The binder covers a largely helical surface of UPF0342 protein lwe2240 from Listeria welshimeri serovar 6b, where hydrophobic side chains lie among glutamines and charged residues. All structures and effects described here are model predictions, and none has been tested experimentally.

Target sequence: MAVNIYDLAHDLDKGIRETPEFLSLQDAYREVNENADAKAKFERFRDVQVTIQEKQMTGQEIDDETVNVAQEVAQEVQENELIVKLMEKEQAMSTIINDLNRIIMTPLQDLYNVSND

Starting minibinder, 93 residues: SNEEKRAIVAAVQAIWELRIAGGTPESFLRQLRKILSESKHGALKGVILFFKFLVKISDEEVIEEAVEIALERLPPEDREEFLREAEEALRRR

A model of the two together, with the target as the first chain:
Amino acid sequence: MAVNIYDLAHDLDKGIRETPEFLSLQDAYREVNENADAKAKFERFRDVQVTIQEKQMTGQEIDDETVNVAQEVAQEVQENELIVKLMEKEQAMSTIINDLNRIIMTPLQDLYNVSND
Amino acid sequence: SNEEKRAIVAAVQAIWELRIAGGTPESFLRQLRKILSESKHGALKGVILFFKFLVKISDEEVIEEAVEIALERLPPEDREEFLREAEEALRRR
């Protein structure tokens, strides 16, 4: 086979970086990180999610304090315009990545005649 | 309650996952159904939390379908409070 699929993957990487969706995501990420209040709230949201994931993976129960922090932080994130903008751009980029993955999977889906969702 | 805590946790996880999972209408509504499945009688707070997020990031069509799913699956005693909170969230949109 003459085709090097990893060269094609590197071209795709380059193409993704040039999309308006990626550039918008970069700008939104920078805006959050340049605003101390937004950055702190987003970091708290990330940290509580990591805590929840770790407890679930190890079979630990999630204590009331963690639940209260999670609820508070999720509310704060939803009310922060910079963070909401960042999440919108992350979602748009993730949609593109999911579409690319679906395309990449078609050879296996075709081979096994698996239903496409 | 433990049911309430599980639904809140599921909502927080759904918000986190939607930022990286991609934004199809089906994925939003699947996450809502997952939150509703965590308890029969404690889902309200989690559903409200997730719905407020959904209002910020999704189209009116998704929001309308999310309201239908919530009203269908929430116990009758919770529906009035859900609608009140949903109207507030939409007014602030």
């Amino acid at each position: 086979m003459a085709v090097n699929i990893y060269d094609l993957a590197h071209d795709l990487d380059k193409g993704i970086r040039e999309t308006p969706e990626f550039l918008s995501l970069q700008d939104a990420y920078r805006e959050v990180n340049e605003n101390a209040d937004a950055k702190a709230k987003f970091e708290r949201f990330r940290d509580v999610q990591v805590t929840i994931q770790e407890k679930q993976m190890t079979g630990q129960e999630i204590d009331d304090e963690t639940v209260n922090v999670a609820q508070e932080v999720a509310q704060e994130v939803q009310e922060n315009e910079l963070i909401v903008k960042l999440m919108e751009k992350e979602q748009a980029m993730s949609t593109i990545i999911n579409d690319l993955n679906r395309i990449i999977m078609t050879p296996l889906q075709d081979l096994y005649n698996v239903s496409n969702d | 309650s433990n049911e309430e805590k599980r639904a809140i946790v599921a909502a927080v996880q759904a918000i986190w996952e939607l930022r990286i999972a991609g934004g199809t209408p089906e994925s939003f509504l699947r996450q809502l159904r997952k939150i509703l499945s965590e308890s029969k009688h404690g889902a309200l707070k989690g559903v409200i939390l997730f719905f407020k997020f959904l209002v910020k990031i999704s189209d009116e069509e998704v929001i309308e379908e999310a309201v239908e799913i919530a009203l269908e699956r929430l116990p009758p005693e919770d529906r009035e409070e859900f609608l009140r909170e949903a109207e507030e969230a939409l007014r602030r949109r």

Binder helix 1 supplies most of the starting interface, with support from helices 2 and 3. Each trial modifies the working design, meaning the best so far, and is compared with it. Residues belong to the binder unless assigned to the target.

The binder bearing R19V/G22V/L49S is predicted to fall far short of the starting design. Originally, Arg19 in helix 1 forms a salt bridge with target Glu90, loop residue Gly22 grazes target Ser94 and Asn98, and Leu49 in helix 3 rests against target Gln71 and Ala74. The mutant cannot be placed reliably, so lost charge pairing, reduced loop flexibility and lost hydrophobic contact all remain possible causes.

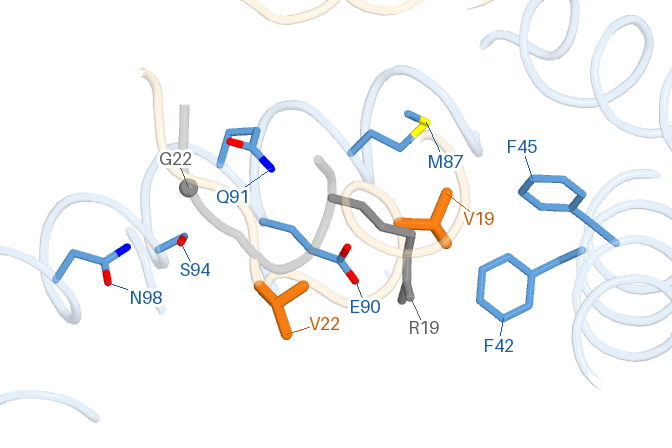
R19V/G22V near target Glu90, Ser94 and Asn98, with old side chains gray, new ones orange and target residues blue. Only one of the repeated predictions is pictured each time, with dashes for its possible hydrogen bonds; only those that persist from model to model count as bonds in the text.

In this model, N2E/R19G/G23L appears to leave the binder far worse at binding. Beforehand, Asn2 in helix 1 has no stable partner and loop residue Gly23 only skims the target. Again no reliable complex emerges. Both trials remove Arg19, which suggests that its salt bridge matters, although neither isolates it.

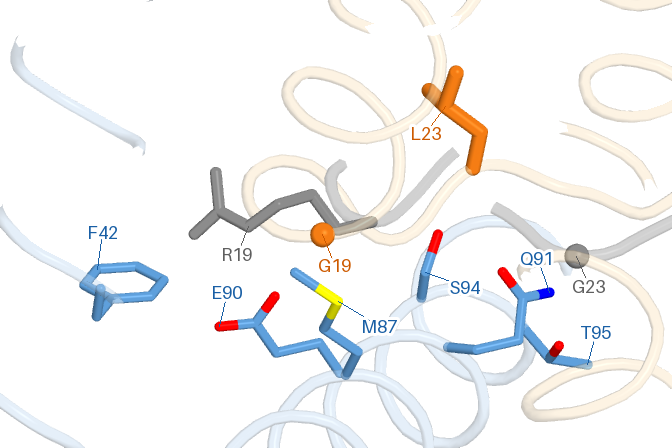
R19G/G23L with target Glu90, Gln91 and Thr95.

V9Q in helix 1 is expected to strongly disfavor binding. Val9 lies against target Ile62. Glutamine keeps that contact and reaches target Val67, but Gln13 trades target Ile52 and Gln56 for hydrogen bonds to target Gln49 and Gln53. A longer, polar side chain probably suits this hydrophobic patch poorly.

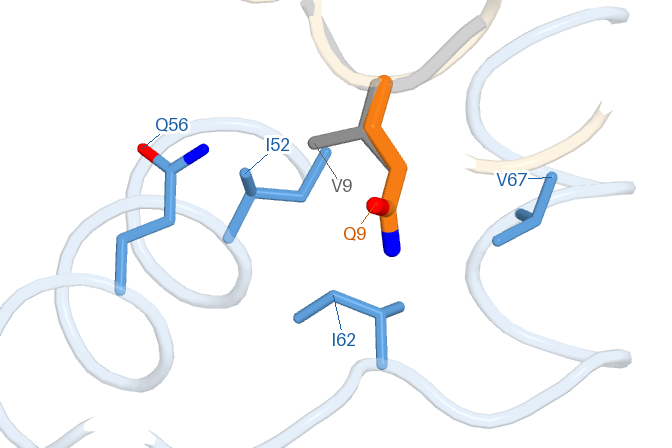
V9Q with target Ile52, Gln56, Ile62 and Val67.

G23L alone is predicted to weaken binding. Where glycine brushes target Gln91 and Thr95, Leu23 makes backbone hydrogen bonds with target Ser94 and Asn98. However, Arg19 loses its bond to target Ser94, and Ile57 leaves target Glu88. The loop may need glycine's small size or flexibility to seat the binder well.

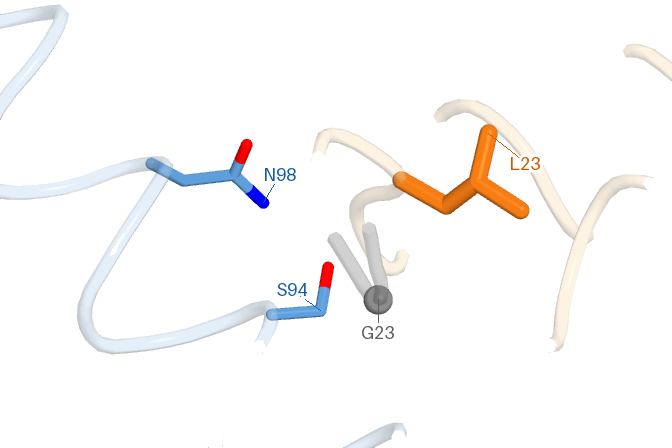
G23L with target Ser94 and Asn98, the old binder overlaid on the new pose.

The binder bearing I20F outperforms the starting design in the model and becomes the working design. Like isoleucine, this helix 1 phenylalanine only grazes target Ser94, though it also approaches target Asn98. The benefit may be indirect, since neighboring Arg19 gains contact with the hydrophobic target residues Phe42 and Met87.

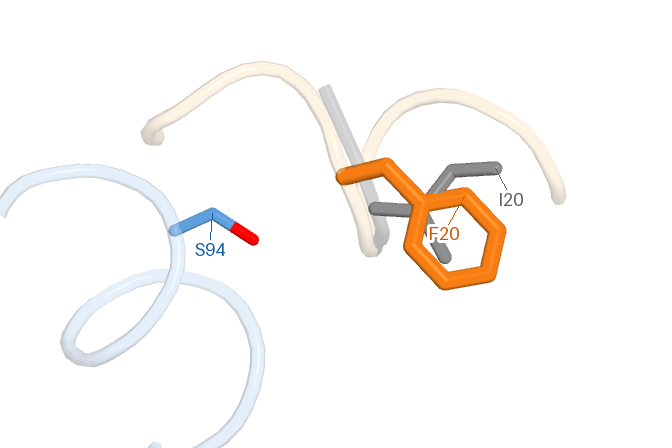
I20F beside target Ser94.

G22N/L49Q/F53Y appears to make modelled binding far worse. Asn22 shifts a backbone hydrogen bond from target Thr95 to target Ser94, which Arg19 releases. Gln49 keeps target Ala74, loses target Gln71 and bonds with target Gln78, while Tyr53 in helix 3 retains phenylalanine's partners, target Gln78 and Met87. Added polarity on helix 3 or a stiffer loop could be responsible.

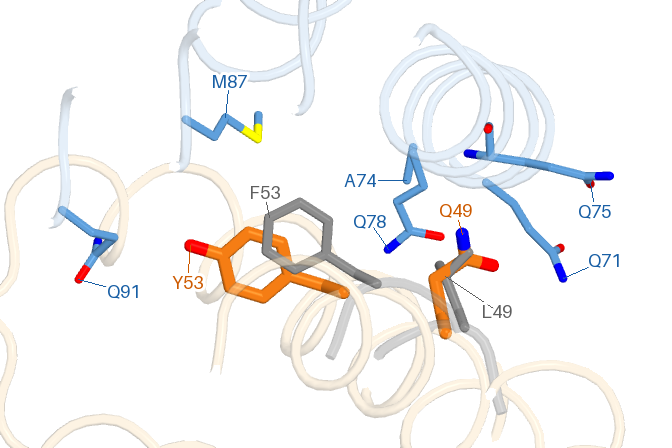
L49Q/F53Y with target Gln71, Ala74, Gln78 and Met87.

K5Y/F20T/F28T has a roughly neutral influence on predicted binding and is not retained. In helix 1, Tyr5 replaces lysine's salt bridge to target Asp64 with a hydrogen bond and packing, and still meets target Val67. Thr20 gains a backbone hydrogen bond with target Ser94, while shortening Phe28 in helix 2 removes contact with target Gln91. Gains and losses may cancel.

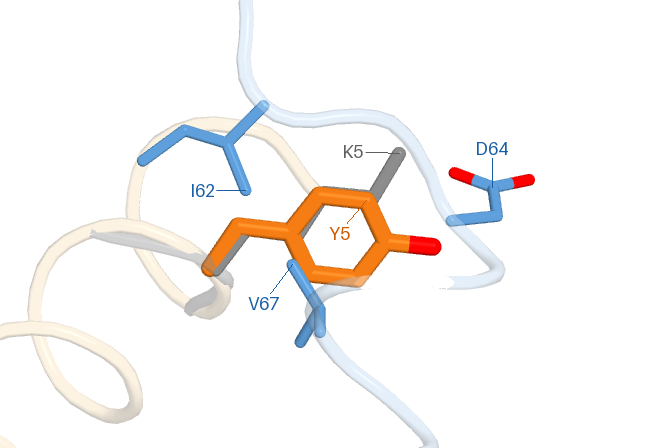
K5Y with target Ile62, Asp64 and Val67.

I15M/S27E/I57L is predicted to strengthen binding slightly and is carried forward. Met15 in helix 1 keeps isoleucine's contact with target Phe45 and extends to target Ala74. Position 27 in helix 2 stays off the interface, and Leu57 in helix 3 preserves contact with target Glu88. Methionine's flexible, nonpolar reach is a plausible explanation, but it is not tested alone.

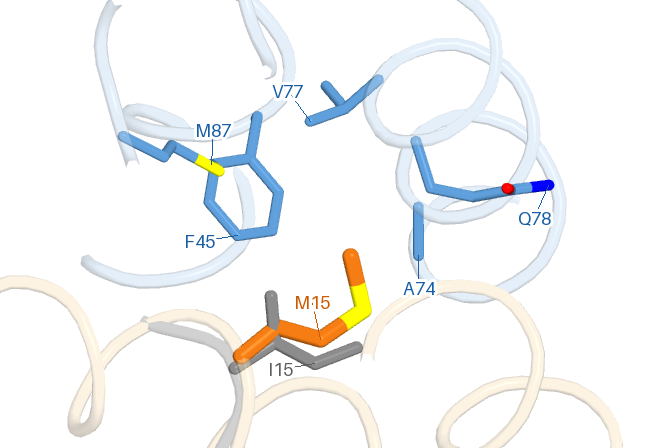
I15M with target Phe45, Ala74 and Val77.

With W16L, the binder is computed to underperform the working design. Trp16 in helix 1 spans target Phe45, Arg46 and Gln49, whereas leucine reaches only the glutamine. Arg19 also loses packing against target Met87 and Glu90. The broad indole ring seems to cover a surface that leucine cannot.

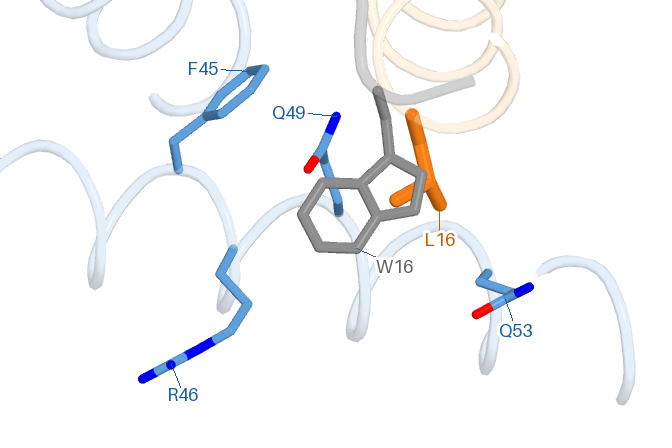
W16L with target Phe45, Arg46 and Gln49.

In this model, L18V/F20T/A21E appears to improve binding, and it enters the working design. These helix 1 positions all lose contact, including the backbone hydrogen bonds of Leu18 with target Gln91 and Phe20 with target Ser94. Elsewhere, Met15 reaches target Val77, Leu57 meets target Met87, and Gly23 bonds with target Gln91. Releasing this end of the helix may let hydrophobic residues settle closer.

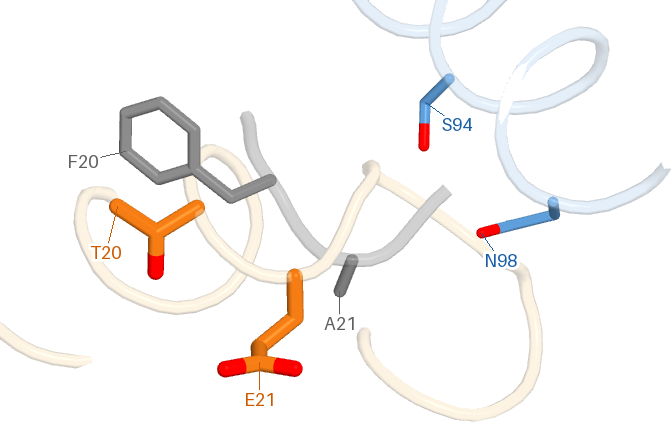
F20T/A21E near target Ser94 and Asn98.

N2R/T20F/E21Q is expected to be about neutral for binding and is set aside. Unlike asparagine, Arg2 forms a salt bridge with target Glu61, while positions 20 and 21 remain unengaged and Met15 loses target Val77. A peripheral charge pair may add little because water competes for both partners.

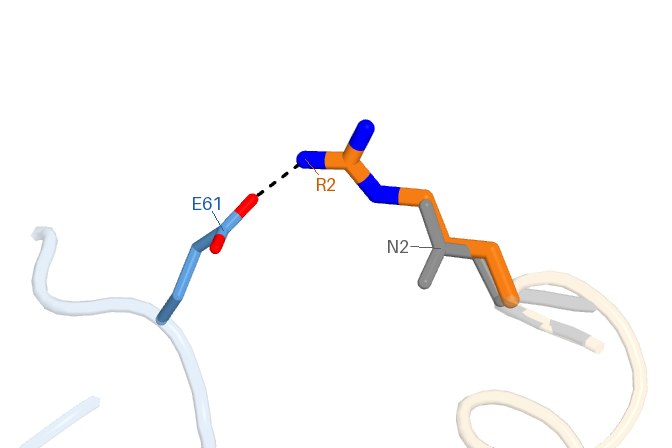
N2R with target Glu61.

E38S is predicted to leave binding essentially unchanged and is not kept. Neither glutamate nor serine at this helix 2 position engages the target. Met15 again loses target Val77, suggesting that this contact alone is not decisive.

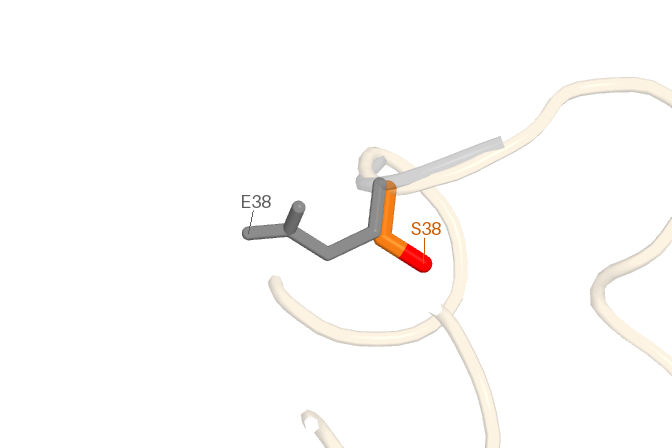
E38S, with no target residue close enough to draw.

The binder bearing T20F/Q31L/L83R falls slightly behind the working design in the model. These positions, in helices 1, 2 and 5 respectively, lack stable target contacts before and after. Leu49 shifts from target Gln71 to target Gln75 and Met15 loses target Val77, but the contacts do not clearly explain the decline.

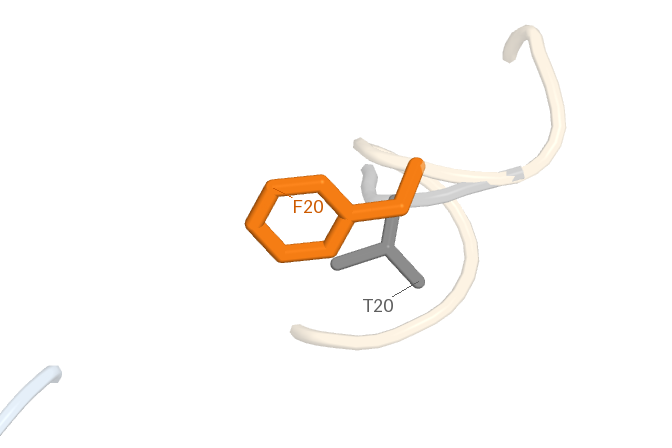
T20F, with no target residue within drawing range.

T20F alone appears to leave modelled binding no better or worse, so Thr20 stays. Neither side chain holds on to the target. This reversal suggests that the earlier gain from L18V/F20T/A21E owes more to position 18, position 21 or both than to threonine.

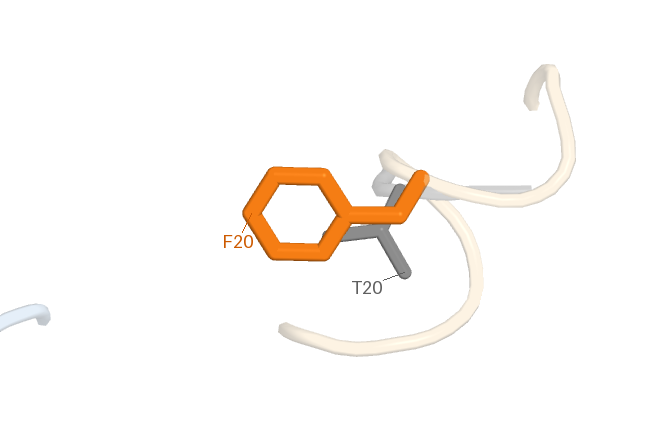
T20F, shown without target residues because none lies close enough.

I63V in helix 4 has little influence on predicted binding and is not adopted. It trims a methyl group from a position outside the interface, and Leu49 gains contact with target Gln75 without evident benefit.

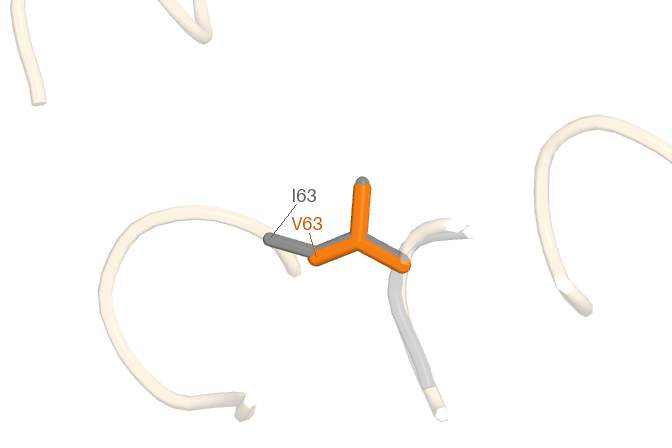
I63V, with no target residue near enough to show.

K5M/I8M/K52R is predicted to leave binding about the same, and the working design stands. Met5 gives up the salt bridge but lies against target Asp64 and Val67. Met8 in helix 1 keeps isoleucine's partners, target Val67 and Gln71, and Arg52 in helix 3 remains marginal, near target Gln78. As with Tyr5, packing may substitute for lysine's charge.

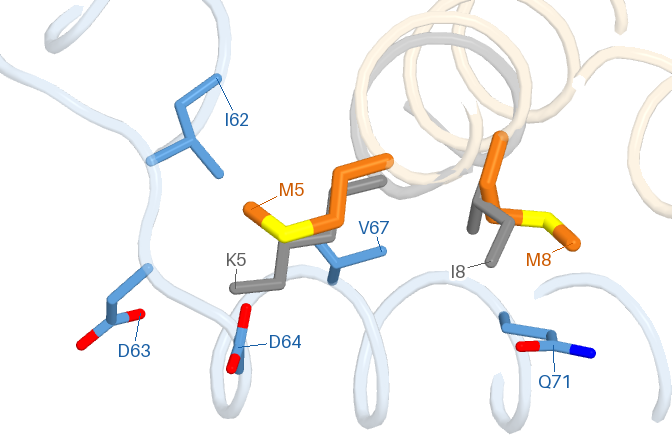
K5M/I8M with target Asp64, Val67 and Gln71.

The best design overall carries I15M/L18V/I20T/A21E/S27E/I57L. It is predicted to bind far better than the starting design, with a confidently modelled interface.

Final sequence: SNEEKRAIVAAVQAMWEVRTEGGTPEEFLRQLRKILSESKHGALKGVILFFKFLVKLSDEEVIEEAVEIALERLPPEDREEFLREAEEALRRR

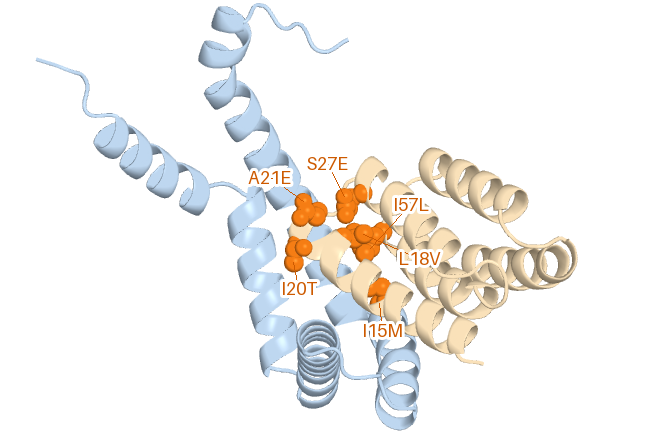
The final complex, with the target pale blue, the binder pale orange and side chains that differ from the start as orange spheres.

The predictions favor a hydrophobic face on helix 1: compact Val9 against target Ile52 and Ile62, a broad aromatic at position 16 across target Phe45, Arg46 and Gln49, and possibly a long nonpolar residue at position 15. Ile8 and Val12 extend this face, and Gln13 hydrogen bonds to target Gln56. Arg19, paired with target Glu90, and nonpolar Leu49, Phe53 and Leu57 on helix 3 appear worth keeping, although that evidence comes from combined mutations. Glycine is favored at loop position 23 and perhaps 22, while positions 5 and 8 seem to accept other side chains that preserve packing.

The models argue against a longer polar residue at position 9, a smaller one at 16 and bulk in the loop, and less certainly against removing Arg19 or making position 49 polar. Extra hydrogen bonds or salt bridges at the rim do not reliably improve predicted binding.